# Fitting an antibody Fv to a ClpS domain

The surface this Fv covered consisted mainly of an aspartate-bearing loop and neighboring helices with exposed aromatic side chains. It belonged to an adaptor protein ClpS core domain-containing protein from Marinilabiliales. All structures and outcomes here were computed, and none was confirmed by experiment.

Target: MFGSRDIRTDKEESDVISDLLNRKTLMLINDDFHTFDFVVDALVDVCEHEPDQAEQCAYITHYKGKCDVKKGKMSTIKPMRDRLAEKGLKVNIV

Starting Fv: VH: QVQLVQSGAEVKKPGASVKVSCKGSGYTFKYSFIHWVRQAPGQRLEWIGEIFPLYATPRYNQKFKGRVTLTVDISASTAYMELSSLRSEDTAVYYCARSLIAGGPLDIWGQGTLVTVSS VL: DVVMTQSPLSLPVTPGEPASISCRSSQSLLASNGNTRLNWYLQKPGQSPQLLIYGVSYRYSGVPDRFSGSGSGTDFTLKISRVEAEDVGVYYCMQSVQVPFTFGQGTKVEIK

Numbering is sequential along each chain. Binder residues are marked VH or VL, and unmarked residues are the target's. Each step was built on and compared with the reference, meaning the best design so far.

## CDR-H3 and CDR-L1

Step 1 changed VH isoleucine 101 to valine, VH alanine 102 to serine and VL asparagine 33 to aspartate. The isoleucine had touched Asp32, Phe33, Thr35 and His62, the alanine His62, and the asparagine Asn30, Asp32 and Lys90. The variant was predicted to bind far less tightly than the reference. No reliable complex emerged, but placing a carboxylate beside Asp32 may have caused repulsion.

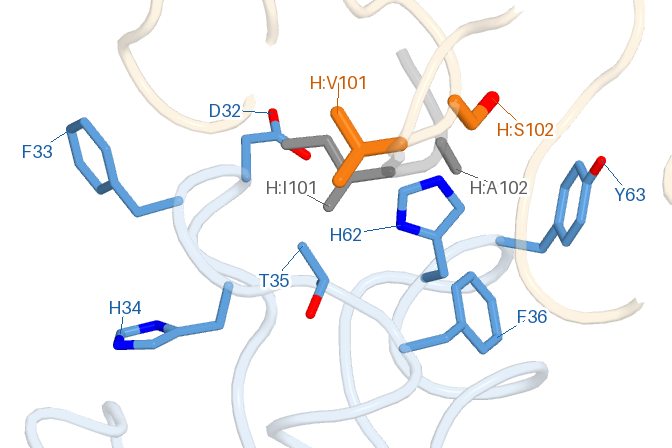
VH isoleucine 101 to valine and alanine 102 to serine (old gray, new orange), with target residues including Phe33 and His62 in blue. Each close-up shows one of several predicted models, with close polar atoms joined by dashes; only those that persist from model to model count as bonds in the text.

Step 2 changed VH alanine 102, against His62, to methionine. The modelled interaction was essentially unaffected, and the reference stayed. Methionine additionally reached Tyr63, apparently to little effect.

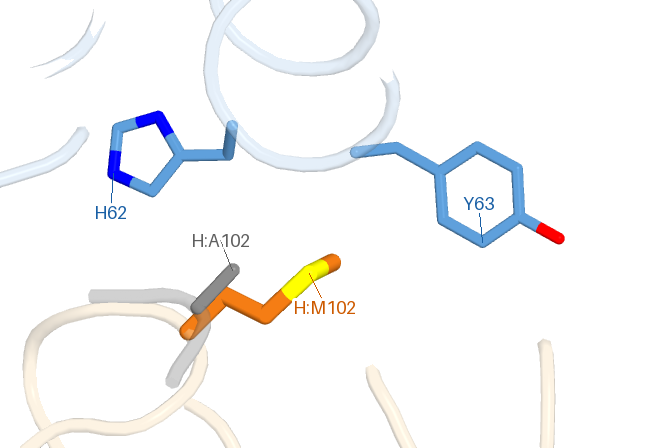
VH alanine 102 to methionine, with His62 and Tyr63.

Step 3 changed VL asparagine 33 to tyrosine and VL asparagine 35 to histidine. These amides had hydrogen-bonded to the backbones of Asn30 and Asp31, respectively. For predicted binding, the pair was very harmful. The Fv could not be placed reliably; perhaps the rings together crowded the target loop.

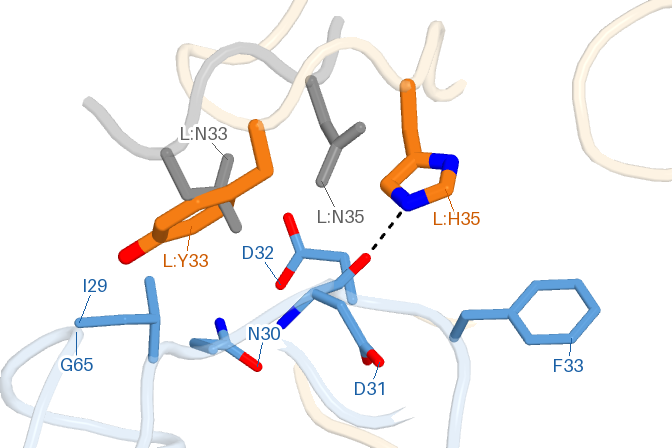
VL asparagines 33 and 35 to tyrosine and histidine, with Asn30 through Phe33.

## CDR-H1 and CDR-H2 on the helices

Step 4 changed VH tyrosine 31 to methionine and VH leucine 54 to tryptophan. Both had touched Phe36 and Glu55, the tyrosine also Asp37. Computed binding got much worse. With no dependable structure, losing the tyrosine's hydrogen bond to Glu55 was only a possible cause.

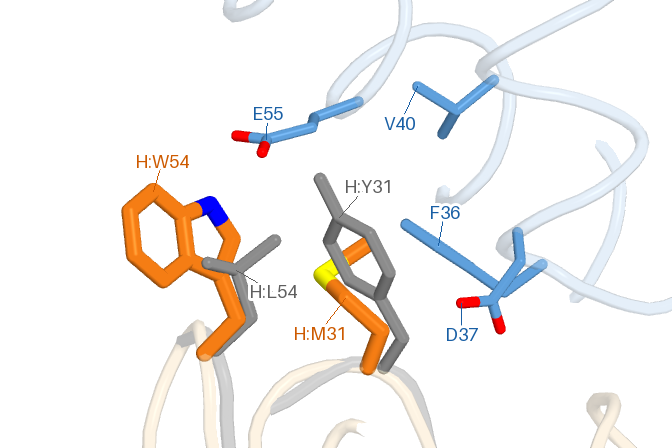
VH tyrosine 31 to methionine and leucine 54 to tryptophan, overlaid on the earlier pose, with Phe36 and Glu55.

Step 5 changed VH phenylalanine 52, against Phe36 and Tyr59, to proline. This variant was expected to bind more tightly and became the reference. Proline met Tyr59 and Tyr63, VH Glu50 hydrogen-bonded to Tyr63, and VH Tyr31 reached Val40, although VH Thr28 released Asp37. The smaller ring probably let its neighbors settle against the helices.

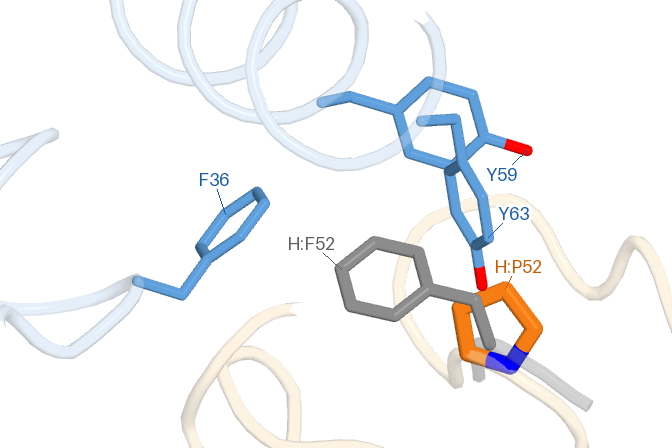
VH phenylalanine 52 to proline, with Phe36, Tyr59 and Tyr63.

## Between the target's loop and helices

Step 6 combined VH alanine 102 to methionine with VL asparagine 33 to histidine. Alanine had touched His62, and asparagine had bonded to Asn30, Asp32 and Lys90. The predicted interaction suffered. Methionine now reached Val39, Ala58 and Thr61, while histidine kept the Asp32 bond but lost the others. VH Tyr31 and VH Leu54 also left Phe36, so the losses may have outweighed the new packing.

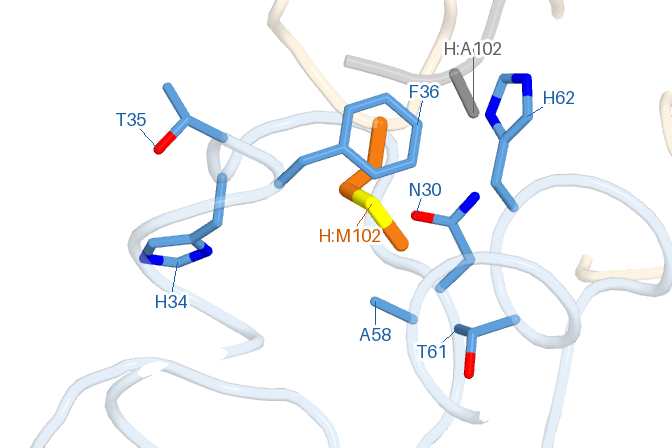
VH alanine 102 to methionine, with Phe36, Ala58 and Thr61.

Step 7 changed VH phenylalanine 33 to isoleucine, VH leucine 100 to isoleucine and VH alanine 102 to methionine. Phenylalanine had touched Phe36, His62 and Tyr63, leucine Thr35 and Phe36, and alanine His62. For predicted binding, the combination was highly beneficial, and all three were carried forward. VH Met102 lay among Phe36, Val39, Ala58, Thr61 and His62, its backbone bonding to Asn30 and His34. VH Ile33 met Phe36 and Tyr59, VH Ile100 kept leucine's contacts, and the backbones of VH Lys30 and VH Ser32 bonded to Tyr59. Flexible, nonpolar methionine plausibly suited this pocket, but given steps 2 and 6, it seemed to need the right neighbors.

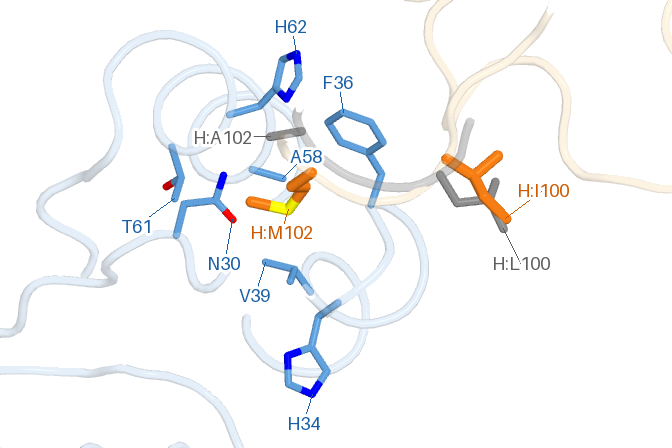
VH alanine 102 to methionine and leucine 100 to isoleucine, with Phe36, Val39 and His62.

## Around Asp32, Phe36 and Tyr59

Step 8 changed VH proline 52 to phenylalanine, VH isoleucine 101 to glycine and VL valine 56 to alanine. Proline had touched Tyr59, isoleucine Asp32 and Phe33, and valine nothing consistently. Modelled binding got much worse. Glycine only grazed the loop, and the CDR-H1 backbone bonds to Tyr59 disappeared; either could have mattered.

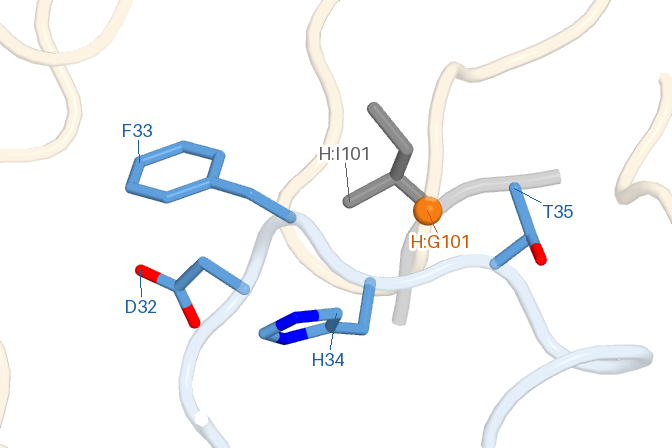
VH isoleucine 101 to glycine, with Asp32 through Thr35.

Step 9 changed VH proline 52 to leucine, VL asparagine 35 to tyrosine and VL arginine 37 to asparagine. Proline had rested on Tyr59, asparagine had bonded to Asp31, and arginine had formed a salt bridge with Asp32. The variant was predicted to bind far less tightly. VL Tyr35 lay along the loop, and VL Asn37 offered Asp32 only a neutral hydrogen bond. Losing both the charge pair and the backbone bonds to Tyr59 probably contributed.

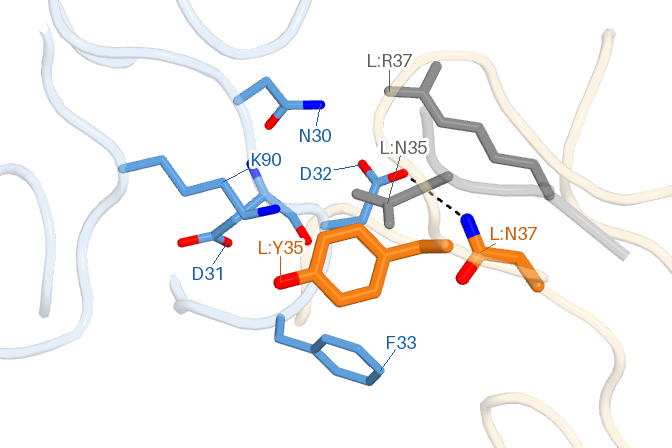
VL asparagine 35 to tyrosine and arginine 37 to asparagine, with Asp31 and Asp32.

Step 10 changed VH tyrosine 31 to serine, VH isoleucine 100 to tyrosine and VH glycine 103 to serine. Tyrosine had touched Asp37, Val40 and Glu55, isoleucine Thr35 and Phe36, and glycine His62. The computed interaction suffered badly. New hydrogen bonds to Asp37, Asn30 and His62 apparently could not replace the original tyrosine's packing and Glu55 bond.

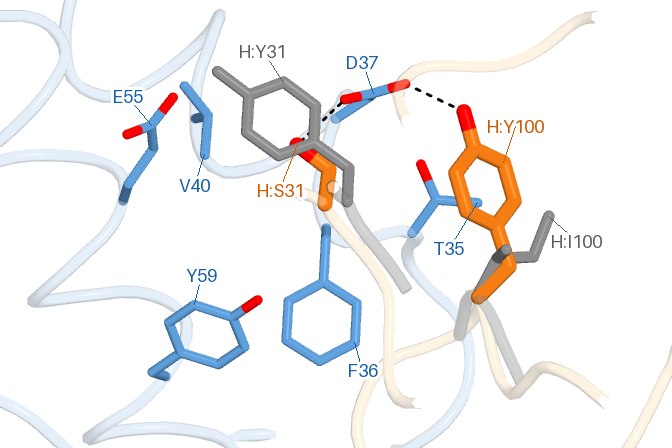
VH tyrosine 31 to serine and isoleucine 100 to tyrosine, with Asp37 and Glu55.

Step 11 changed VH proline 52 to phenylalanine, VH isoleucine 100 to glutamine and VL arginine 37 to tyrosine. Their side chains had met Tyr59, Thr35 and Asp32, respectively. For predicted binding, this was very harmful. The Fv shifted, losing the Asp32 salt bridge and backbone bonds to Phe36 and Tyr59, so no single cause stood out.

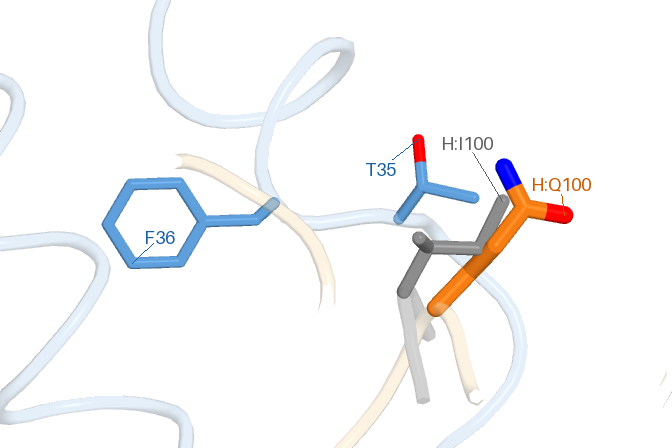
VH isoleucine 100 to glutamine, with Thr35 and Phe36.

Step 12 changed VL asparagine 33, hydrogen-bonded to Asn30 and Asp32, to lysine. Predicted binding got much worse. Lysine lay against Gly65 and made neither bond, suggesting that hydrogen-bond geometry mattered more here than positive charge.

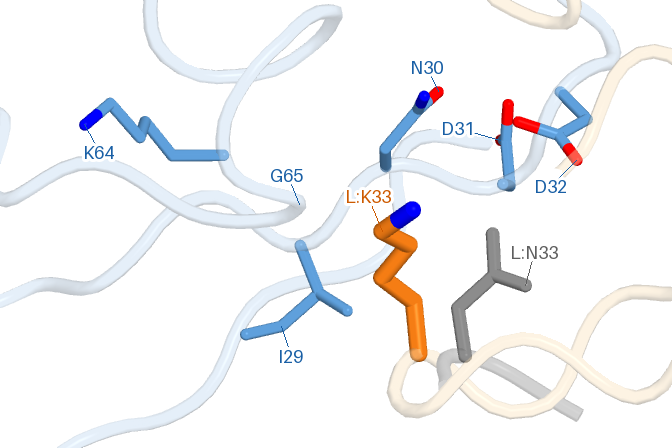
VL asparagine 33 to lysine, with Asn30, Asp32 and Gly65.

Step 13 changed VH isoleucine 33 to phenylalanine and VH isoleucine 101 to valine. The former had touched Phe36 and Tyr59, the latter Asp32 and Phe33. The variant was expected to bind far less tightly. Valine kept Phe33, and the new ring reached His62 and Tyr63, which lost their bonds to VH Gly103 and VH Glu50. Its bulk may have displaced those partners.

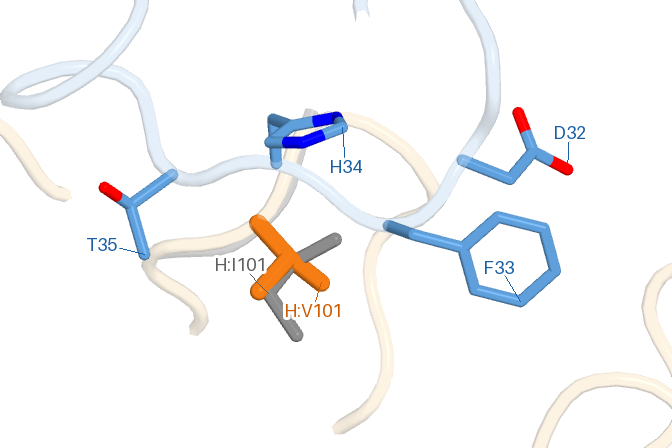
VH isoleucine 101 to valine, with Asp32 through Thr35.

Step 14 changed only VH proline 52, against Tyr59, to leucine. The modelled interaction suffered severely. Leucine reached Phe36, VH Ile33 lost it, and the CDR-H1 backbone bonds to Tyr59 vanished. Larger residues here had coincided with the same lost bonds in steps 8, 9 and 11, suggesting limited room.

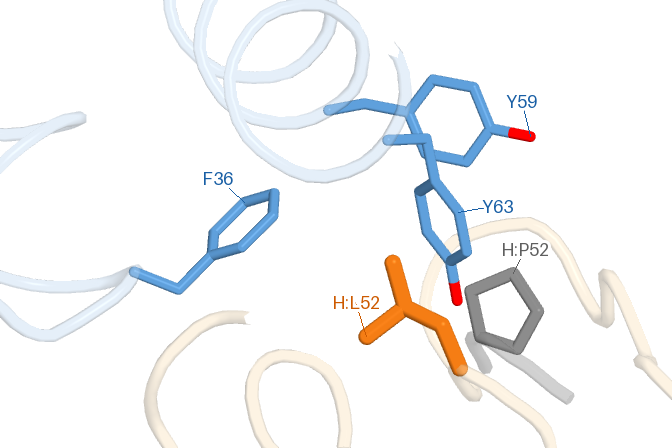
VH proline 52 to leucine, with Phe36, Tyr59 and Tyr63.

## CDR-H3 and its neighboring loops

Step 15 changed VH isoleucine 101, against Asp32 and Phe33, to glycine, and VL tyrosine 58, which had no lasting contact, to asparagine. For computed binding, the pair was very harmful. Asparagine found no partner, glycine merely brushed His34 and Phe36, and the backbone bonds to Tyr59 broke. Glycine probably cost both packing and loop rigidity.

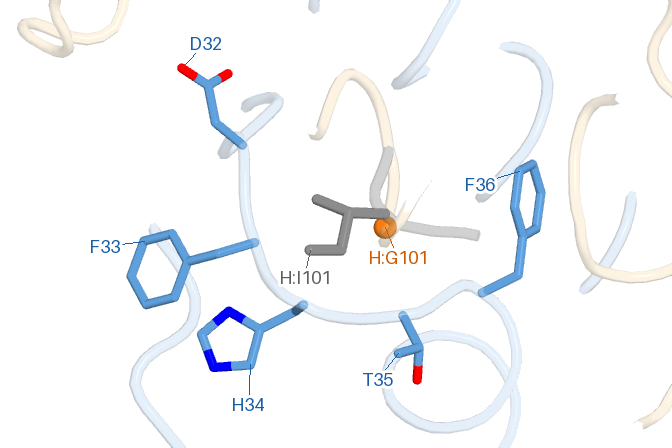
VH isoleucine 101 to glycine, with Asp32 through Phe36.

Step 16 changed VH tyrosine 31 and VH methionine 102 to glutamine. Tyrosine had covered Asp37, Val40 and Glu55, and methionine had filled the pocket by Val39. Predicted binding got much worse. No trustworthy complex resulted, though burying a polar amide in that pocket would likely have been costly.

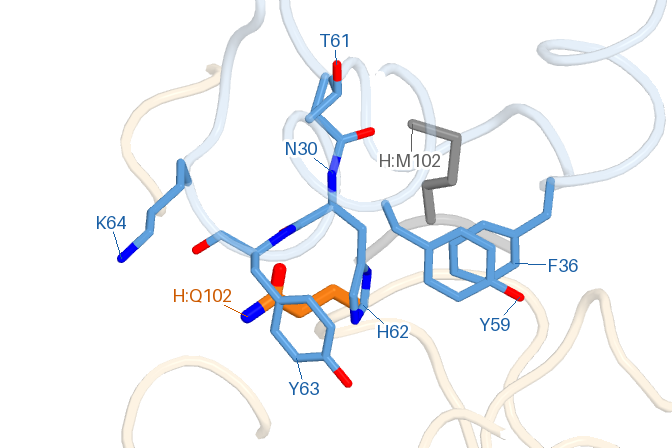
VH methionine 102 to glutamine, overlaid on the earlier pose, with Phe36, Thr61 and His62.

Step 17 changed VH serine 99 to methionine and VL asparagine 33 to histidine. Serine had skimmed Phe36, and asparagine had bonded to Asn30 and Asp32. The variant was predicted to bind more tightly and became the reference. Histidine kept the Asp32 bond while resting against Asn30 and Gly65, and methionine only grazed Phe36 and His62. The contacts did not clearly explain the gain, especially as the same histidine had accompanied a loss in step 6.

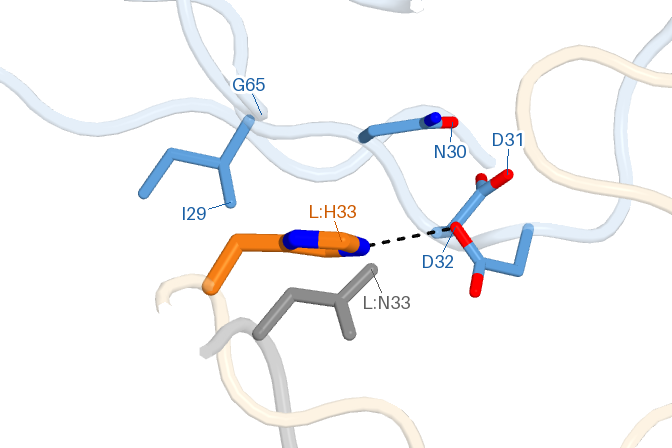
VL asparagine 33 to histidine, with Asn30, Asp32 and Gly65.

Step 18 changed VH isoleucine 100 to threonine and VH isoleucine 101 to glycine. The former had held Thr35 and Phe36, the latter Phe33. The predicted interaction suffered greatly. Threonine made no persistent contact and glycine hardly any, so CDR-H3 had probably loosened its grip on the target loop.

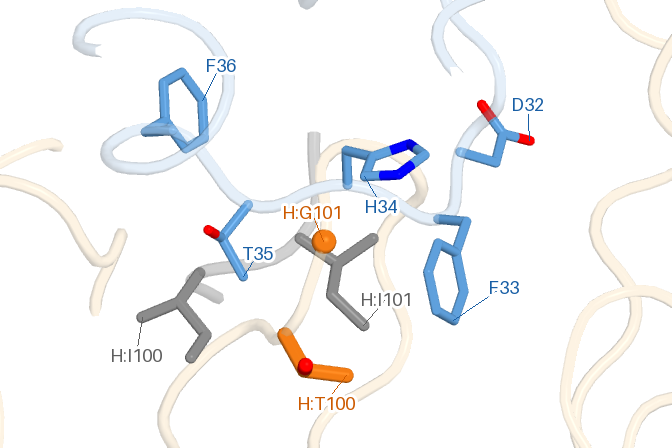
VH isoleucines 100 and 101 to threonine and glycine, with Asp32 through Phe36.

## The whole interface

The best design came from step 17 and was predicted to bind far more tightly than the start. It carried VH Ile33, Pro52, Met99, Ile100 and Met102, plus VL His33.

Final Fv: VH: QVQLVQSGAEVKKPGASVKVSCKGSGYTFKYSIIHWVRQAPGQRLEWIGEIPPLYATPRYNQKFKGRVTLTVDISASTAYMELSSLRSEDTAVYYCARMIIMGGPLDIWGQGTLVTVSS VL: DVVMTQSPLSLPVTPGEPASISCRSSQSLLASHGNTRLNWYLQKPGQSPQLLIYGVSYRYSGVPDRFSGSGSGTDFTLKISRVEAEDVGVYYCMQSVQVPFTFGQGTKVEIK

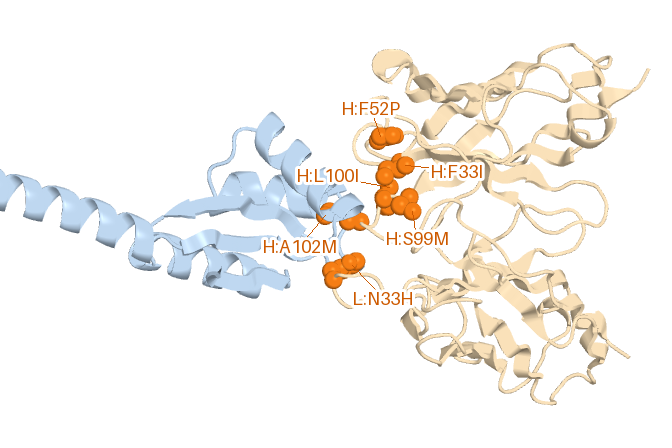
The final complex, with the target pale blue, the binder pale orange and the substituted side chains as orange spheres.

The predictions favored a long nonpolar side chain at VH 102, reaching Val39, Ala58 and Thr61, together with branched aliphatics at VH 33, 100 and 101. Along the helices, they favored compact proline at VH 52, CDR-H1 backbone bonds to Tyr59, and tyrosine at VH 31 against Val40 and Glu55. At Asp32, they favored a salt bridge from VL Arg37 and a hydrogen bond from asparagine or, depending on context, histidine at VL 33.

The clearest predicted liabilities, each tested alone, were leucine at VH 52 and lysine at VL 33. Combined substitutions also argued against phenylalanine at VH 52, trimming VH 101, putting polar side chains at VH 100 or 102, and replacing VH Tyr31 or VL Arg37.